The starting design is a nanobody set against a largely helical face of a BON domain protein from Rosistilla. Every structure and outcome here is a computational prediction, not a measurement.

Target: MITETFATQIDNEPLQIRVDSVIRQHPHLRGMGIRPHAEGQNVVLSGTVRSYFIKQMAQEAVRSVPGADRVDNQIEVHW

Starting nanobody: QVKLQQSGGGLVQPGGSLRLSCAASESILGIYTNGWYRQAPGNQRELVATIFSSGIILYADSVKGRFTISRDNAKNTVYLQMNNLEPGDTAVYYCNLLQLISHINLQSYWGQGTQVTVSS

The two are predicted to dock like this:
Amino acid sequence: MITETFATQIDNEPLQIRVDSVIRQHPHLRGMGIRPHAEGQNVVLSGTVRSYFIKQMAQEAVRSVPGADRVDNQIEVHW
Amino acid sequence: QVKLQQSGGGLVQPGGSLRLSCAASESILGIYTNGWYRQAPGNQRELVATIFSSGIILYADSVKGRFTISRDNAKNTVYLQMNNLEPGDTAVYYCNLLQLISHINLQSYWGQGTQVTVSS
């Protein structure tokens, strides 16, 4: 018997709250001006960071959140 | 309550190798990220290597090509293989686990630290 997780049926408001929380709590992402935006099961990441390391880290942190099926990483890297 | 027990480390000559281990006290369920950090006297703790739940690995530029992070989920253990060690690698090394709890909260756990000393 296979049970779908509740996270795959969560609307945008709960997903938005969850991705915001993860970014605010993340030791390497908090305070970096990274802004997630959830639409359905998609999360768009925006903001400006100083390294590809942080850009990649943001993507993987958000991909860890249940219900985030696609991550569109639009974070700009400016030295 | 997860506890991280580190092992490995010690004194080694330049060019040598060490393998650090970090074992979790219990099976880790859910989504998690492991990292290795180091702190030399007078410096801030810095991230050296991280392996995400996705399997993506990131390294600090200073250790890229010399250090390898790996994870054995069956043993709840993460490793840091350090090759071609240099005096600048001398530091206390800490393992870290970052776990997503209840889909919303990040919980961080730290190992006790292990000294790595590289000297001729």
């Amino acid at each position: 018997m296979i049970t779908e997780t509740f996270a795959t049926q969560i609307d945008n408001e709960p997903l938005q709250i969850r991705v915001d929380s993860v970014i605010r709590q993340h030791p390497h992402l908090r305070g970096m001006g990274i802004r997630p935006h959830a639409e359905g099961q998609n999360v768009v990441l925006s903001g400006t960071v100083r390294s590809y390391f942080i850009k990649q880290m943001a993507q993987e942190a958000v991909r860890s959140v249940p219900g985030a099926d696609r991550v569109d990483n639009q974070i700009e890297v400016h030295w | 309550q997860v506890k991280l027990q580190q092992s490995g480390g010690g004194l080694v000559q330049p060019g040598g190798s060490l393998r650090l281990s970090c074992a979790a006290s219990e099976s880790i369920l859910g989504i998690y990220t492991n990292g290795w950090y180091r702190q030399a006297p007078g410096n801030q703790r810095e991230l050296v290597a991280t392996i995400f739940s996705s399997g993506i690995i990131l390294y600090a530029d200073s250790v890229k090509g010399r250090f390898t992070i790996s994870r054995d989920n069956a043993k709840n253990t993460v490793y840091l293989q350090m090759n071609n060690l240099e005096p600048g690698d001398t530091a206390v090394y800490y393992c870290n686990l970052l776990q997503l709890i209840s889909h919303i909260n990040l919980q961080s756990y730290w190992g006790q630290g292990t000294q790595v000393t590289v000297s001729s």

Numbering runs sequentially along each chain, without an antibody scheme. In the binder's CDR3 loop, Leu98 rests on target His26 and Pro27, while the backbones of Ile104 and Leu106 hydrogen-bond to target Gln25. From CDR2, Phe52, Ile56 and Leu58 cover target Gln56, Met57 and Glu60. Framework residues Tyr37 and Leu47 meet target His28.

Each candidate is built from, and compared with, the best design so far: the incumbent. Substitutions always refer to the binder.

## Candidate 1: Tyr59Arg

With Tyr59Arg in CDR2, the modelled interface improves, and the substitution is kept. An aromatic side chain becomes flexible and positively charged, yet both versions only graze target Phe53, so the contacts leave the gain unexplained.

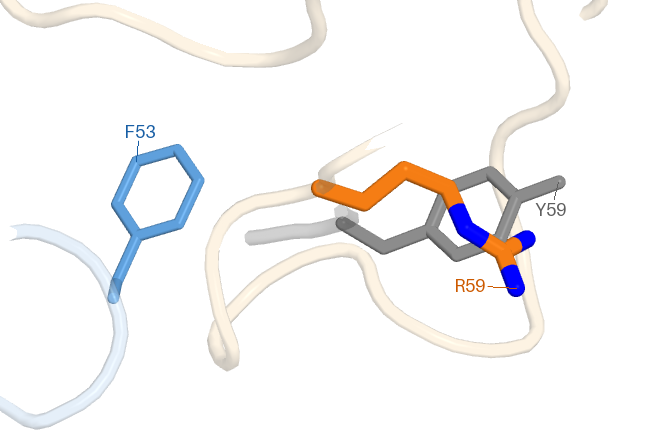
Tyr59Arg beside target Phe53, with the old side chain gray, the new one orange and the target blue. Each close-up shows one of several predicted models, with close polar atoms joined by dashes; the text goes by what most predictions agree on, which may be fewer bonds.

## Candidate 2: Leu98Phe

Leu98Phe in CDR3 has a strongly negative predicted effect. Leucine fits against target His26 and Pro27, whereas the phenylalanine variant cannot be placed reliably. The rigid ring may be too bulky for this target loop.

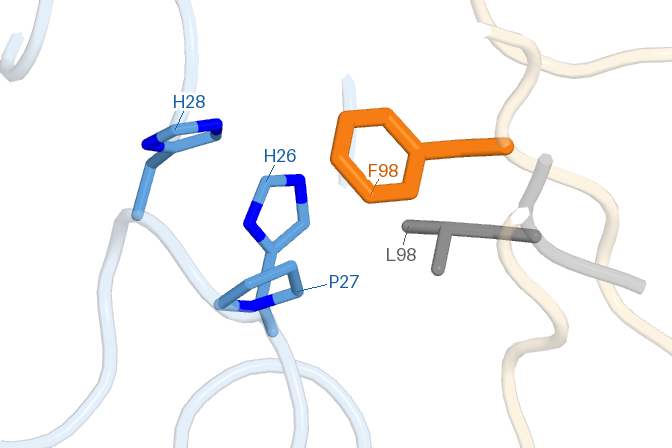
Leu98Phe with target His26, Pro27 and His28.

## Candidate 3: Tyr32Leu + Thr50Gly

The modelled interface deteriorates sharply with Tyr32Leu + Thr50Gly. In CDR1, tyrosine touches target Val22, Ala61 and Ser64 and hydrogen-bonds to the Ala61 backbone; leucine retains only the Ala61 packing. In CDR2, glycine gives up threonine's contact with target Met57. Either loss could be responsible.

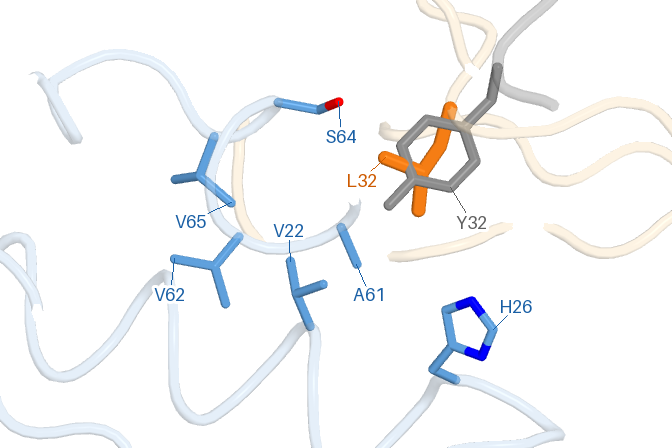
Tyr32Leu among target residues including Val22, Ala61 and Ser64.

## Candidate 4: Tyr32Ile + Ile56Val

Tyr32Ile + Ile56Val has a positive predicted effect and becomes the incumbent. Ile32 keeps tyrosine's packing partners, adds target Val65, and trades the hydrogen bond to target Ala61 for one from its own backbone to target Ser64. Val56 still rests on target Glu60.

Elsewhere, binder Ser53 gains a hydrogen bond to target Ser64 and binder Leu100 reaches target Val22, though some other contacts lapse. Branched isoleucine plausibly suits this nonpolar patch, but neither substitution is tested alone.

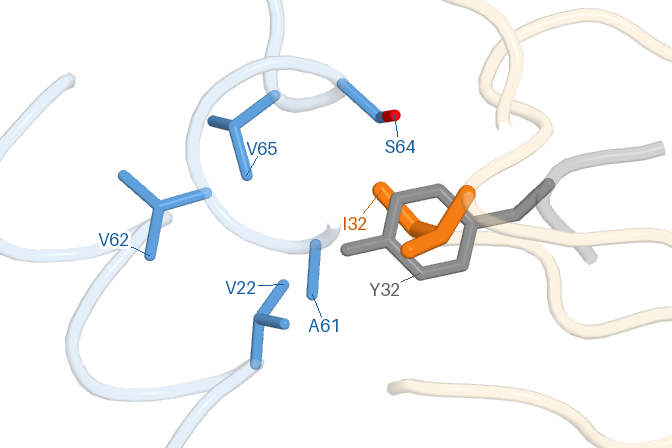
Tyr32Ile with target Val22, Ala61, Ser64 and Val65.

## Candidate 5: Phe52Met + Leu106Thr

For Phe52Met + Leu106Thr, the predicted effect is negative. Met52 keeps target Glu60 but loses Met57 and Ala61. Thr106 hydrogen-bonds to target Ser21, giving up leucine's backbone bond to target Gln25 and its contact with His26. Hydrogen bonds to target His28 and Ser64 also disappear, suggesting a disturbance beyond either substituted site.

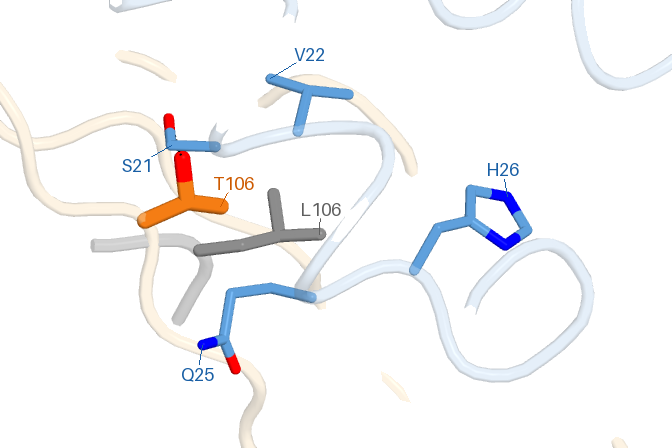
Leu106Thr with target Ser21, Val22, Gln25 and His26.

## Candidate 6: Ser53Ala

Ser53Ala in CDR2 makes the modelled interface deteriorate severely. Alanine lacks serine's hydroxyl, although its backbone hydrogen-bonds to target Ser64. The binder shifts, breaking the bonds from its Ile32 to target Ser64 and its Tyr37 to target His28. The hydroxyl probably helps hold the nanobody in position.

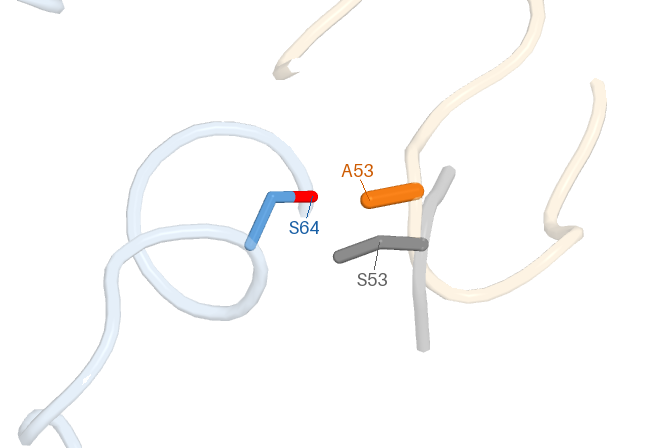
Ser53Ala beside target Ser64.

## Candidate 7: Thr33Ser + Ile57Ala

The modelled interface improves with Thr33Ser + Ile57Ala, and both carry forward. Neither position, in CDR1 and CDR2 respectively, touches the target consistently before or after. However, binder Ser54 now meets target Arg63 and makes a backbone hydrogen bond to target Ser64. Smaller side chains may let the loops settle differently.

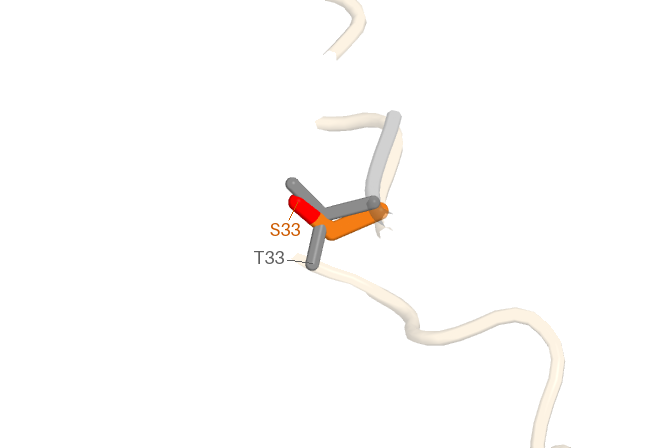
Thr33Ser, with no target residue near enough to draw.

## Candidate 8: Phe52Ser + His103Ser

Phe52Ser + His103Ser has a negative predicted effect. Where phenylalanine covers target Met57, Glu60 and Ala61, Ser52 only skims the surface. In CDR3, Ser103 keeps target Arg18 but loses Glu13. Binder Ser54 also lets go of target Glu60 and Arg63. The cost cannot be assigned to one substitution.

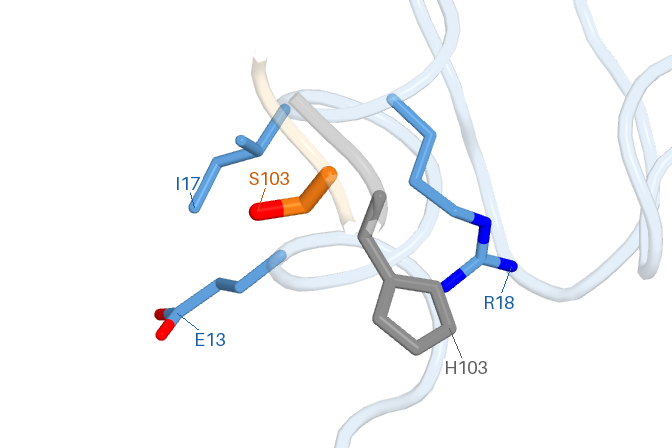
His103Ser with target Glu13, Ile17 and Arg18.

## Candidate 9: Leu58Tyr + Ile104Asn

With Leu58Tyr + Ile104Asn, the modelled interface deteriorates. Tyr58 exchanges contact with target Met57 for Glu60 and hydrogen-bonds to the backbone of target Gln56. Asn104 preserves the backbone bond to target Gln25. Both sites become more polar, which may cost more than the added bond returns.

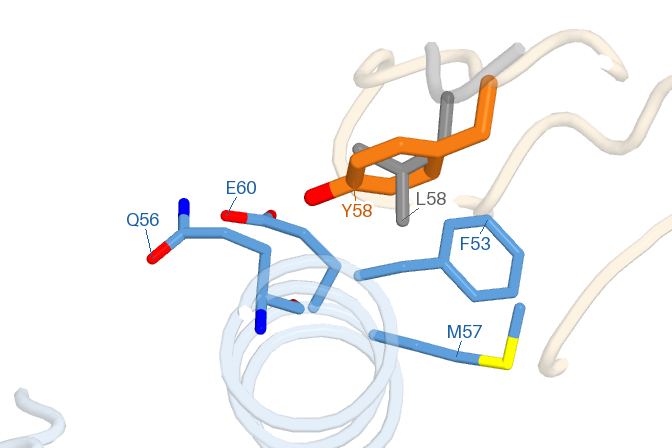
Leu58Tyr with target Phe53, Gln56, Met57 and Glu60.

## Candidate 10: Val56Lys

The predicted effect of Val56Lys is neutral, so the incumbent stays. Both side chains lie against target Glu60. Lysine offers a complementary charge, but no salt bridge appears.

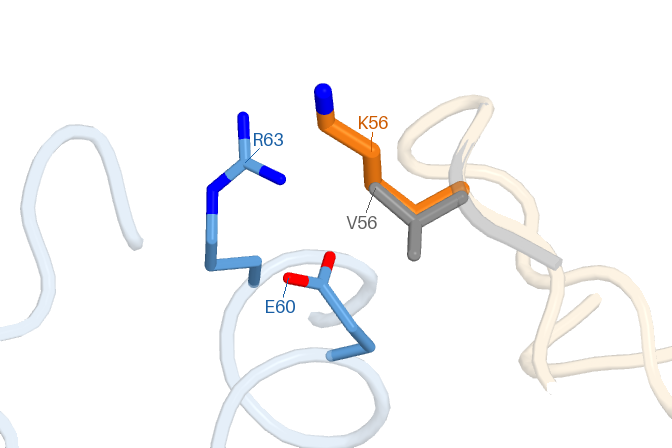
Val56Lys near target Glu60 and Arg63.

## Candidate 11: Phe52Tyr

Phe52Tyr leaves the modelled interface about level and is not adopted. The hydroxyl-bearing ring retains target Glu60 and Ala61 but loses Met57, and binder Leu47 parts from target His28. These contacts seem dispensable here.

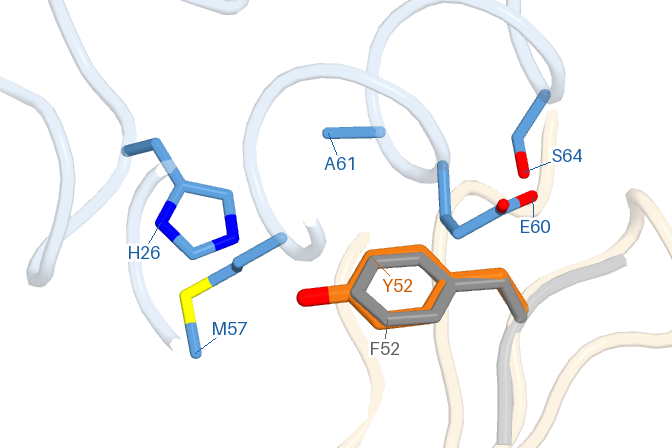
Phe52Tyr among target residues including Met57, Glu60 and Ala61.

## Candidate 12: Leu58Asp + Arg59Ile

Leu58Asp + Arg59Ile has a large negative predicted effect. Asp58 still touches target Phe53 and Gln56 but loses Met57, while Ile59, like arginine, merely brushes target Phe53. Binder Ser54 loses target Arg63 and Ser64. A carboxylate may sit poorly on this hydrophobic patch, and removing the previously favorable arginine could also contribute.

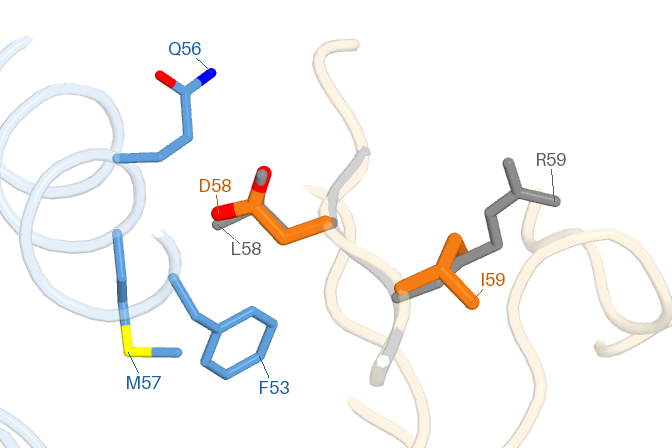
Leu58Asp + Arg59Ile with target Phe53, Gln56 and Met57.

## Candidate 13: Ile32Pro

Under Ile32Pro, the modelled interface deteriorates badly. Proline still touches target Ser64 but loses Ala61 and Val65, along with the backbone bond to Ser64. Binder Ser53 and Ser54 lose their backbone bonds to that residue too. Proline's constrained ring and missing amide hydrogen probably disrupt this network.

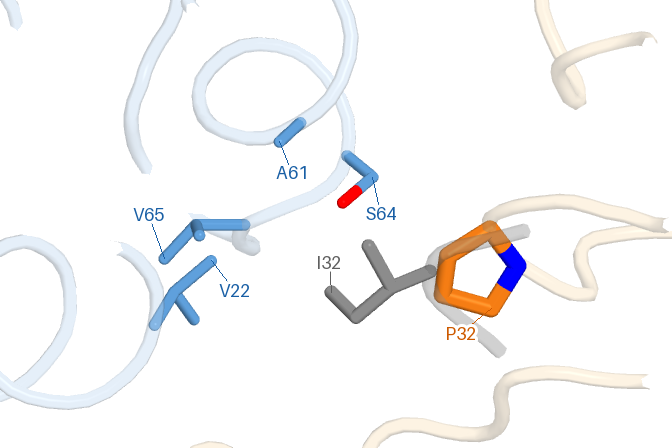
Ile32Pro with target Val22, Ala61, Ser64 and Val65.

## Candidate 14: Leu58Phe

Leu58Phe has essentially no predicted effect, and leucine stays. The ring keeps target Phe53, Gln56 and Met57 and adds Glu60, suggesting room for a larger hydrophobic group but little reward for it.

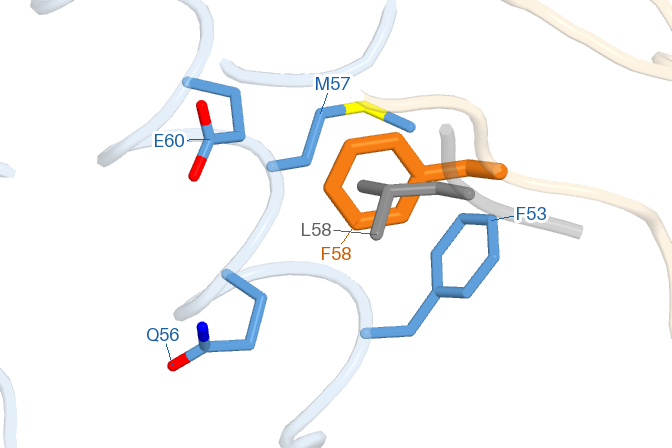
Leu58Phe against target Phe53, Gln56, Met57 and Glu60.

## Candidate 15: Leu100Val

The predicted effect of Leu100Val in CDR3 is strongly negative. Leucine reaches target Arg18 and Val22, while the shorter valine makes no lasting contact. Other binder contacts with target Arg63, Ser64 and Val65 also fall away. Since both side chains are hydrophobic, reach appears to matter.

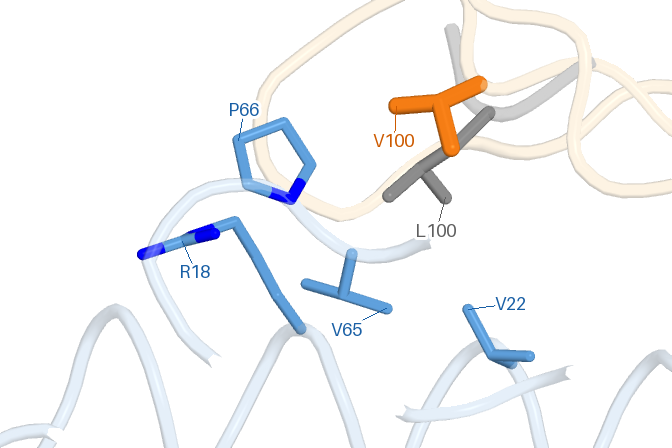
Leu100Val with target Arg18, Val22, Val65 and Pro66.

## Candidate 16: Ser54Tyr + Leu98Ala

The modelled interface deteriorates steeply with Ser54Tyr + Leu98Ala. Tyr54 lies against target Arg63 and Ser64 without serine's hydrogen bonds to Glu60 and Ser64. Ala98 loses target Pro27 and scarcely reaches His26. Despite new contacts elsewhere, lost bonding, lost packing or both may dominate.

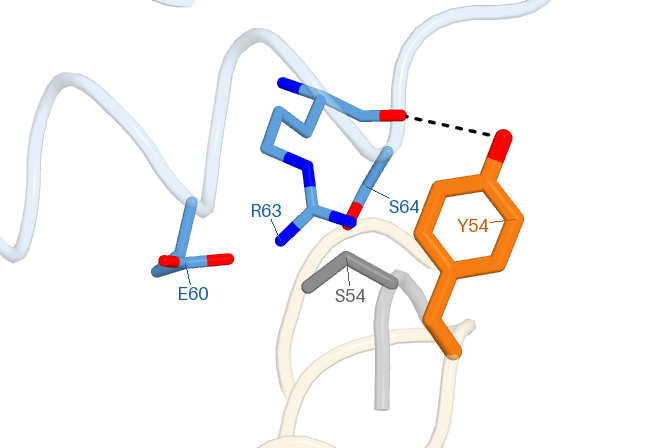
Ser54Tyr with target Glu60, Arg63 and Ser64.

## Candidate 17: Phe52Gly

Phe52Gly is roughly neutral in predicted effect, leaving the incumbent in place. Removing the ring erases its packing against target Met57, Glu60 and Ala61, though binder Leu58 picks up Glu60. This tolerance hints that the partner substitutions mattered more in candidates 5 and 8.

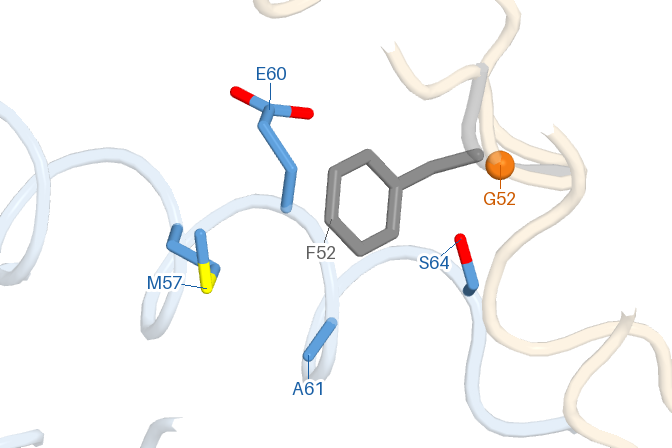
Phe52Gly with target Met57, Glu60, Ala61 and Ser64.

## Candidate 18: Ser53Glu + Leu106Asn

Ser53Glu + Leu106Asn has a severely negative predicted effect, and no dependable placement emerges. Glutamate may be too large where serine bonds to target Ser64, and asparagine may poorly replace leucine against target Gln25 and His26. Neither idea can be checked against new contacts.

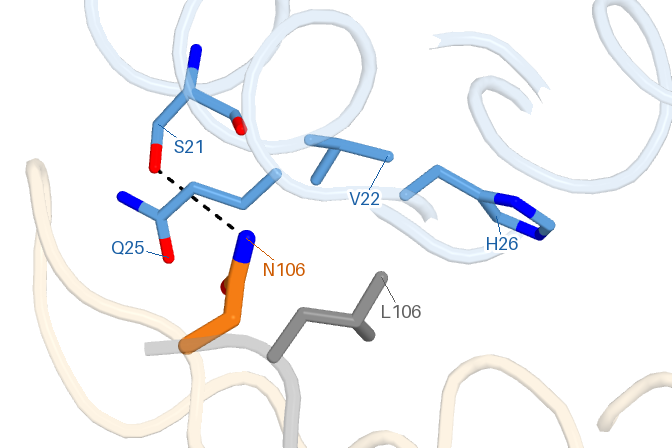
Leu106Asn with target Ser21, Val22, Gln25 and His26.

## The resulting design

Candidate 7 is the overall best, carrying Tyr32Ile + Thr33Ser + Ile56Val + Ile57Ala + Tyr59Arg. Its modelled interface is confidently predicted and greatly improved over the start.

Final nanobody: QVKLQQSGGGLVQPGGSLRLSCAASESILGIISNGWYRQAPGNQRELVATIFSSGVALRADSVKGRFTISRDNAKNTVYLQMNNLEPGDTAVYYCNLLQLISHINLQSYWGQGTQVTVSS

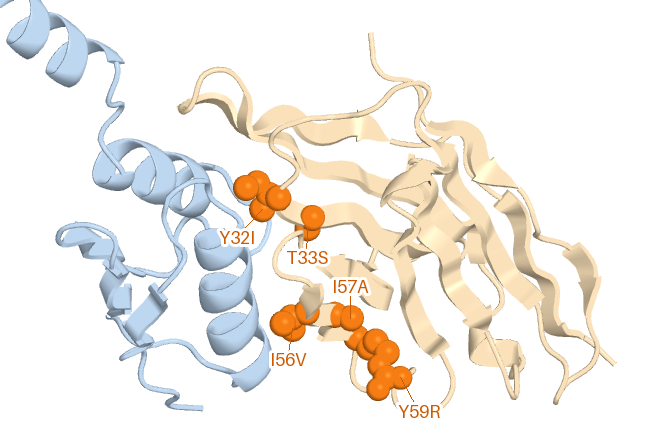
The final complex, with the target pale blue, the binder pale orange and side chains that differ from the start as orange spheres.

## What this target wants

The predictions favor a hydrogen-bond network around target Ser64, supplied by hydrophobic Ile32 and small, polar Ser53 and Ser54 on the binder. They also favor leucine-sized side chains at binder positions 98 and 100, against target His26 and Pro27 and target Arg18 and Val22 respectively. The best model retains backbone bonds from binder Ile104 and Leu106 to target Gln25, and the bond from binder Tyr37 to target His28.

Elsewhere on the binder, position 58 suits leucine or phenylalanine, 59 favors arginine, and smaller residues at 33 and 57 help as a pair. Positions 52 and 56 tolerate change despite touching the target.

The predictions argue against proline at binder position 32, removing the hydroxyl at 53, enlarging 98 or shortening 100. Less certainly, since the evidence comes from paired substitutions, they also disfavor bulk at 53 and 54, a very small residue at 98, and polar replacements at 58 and 106.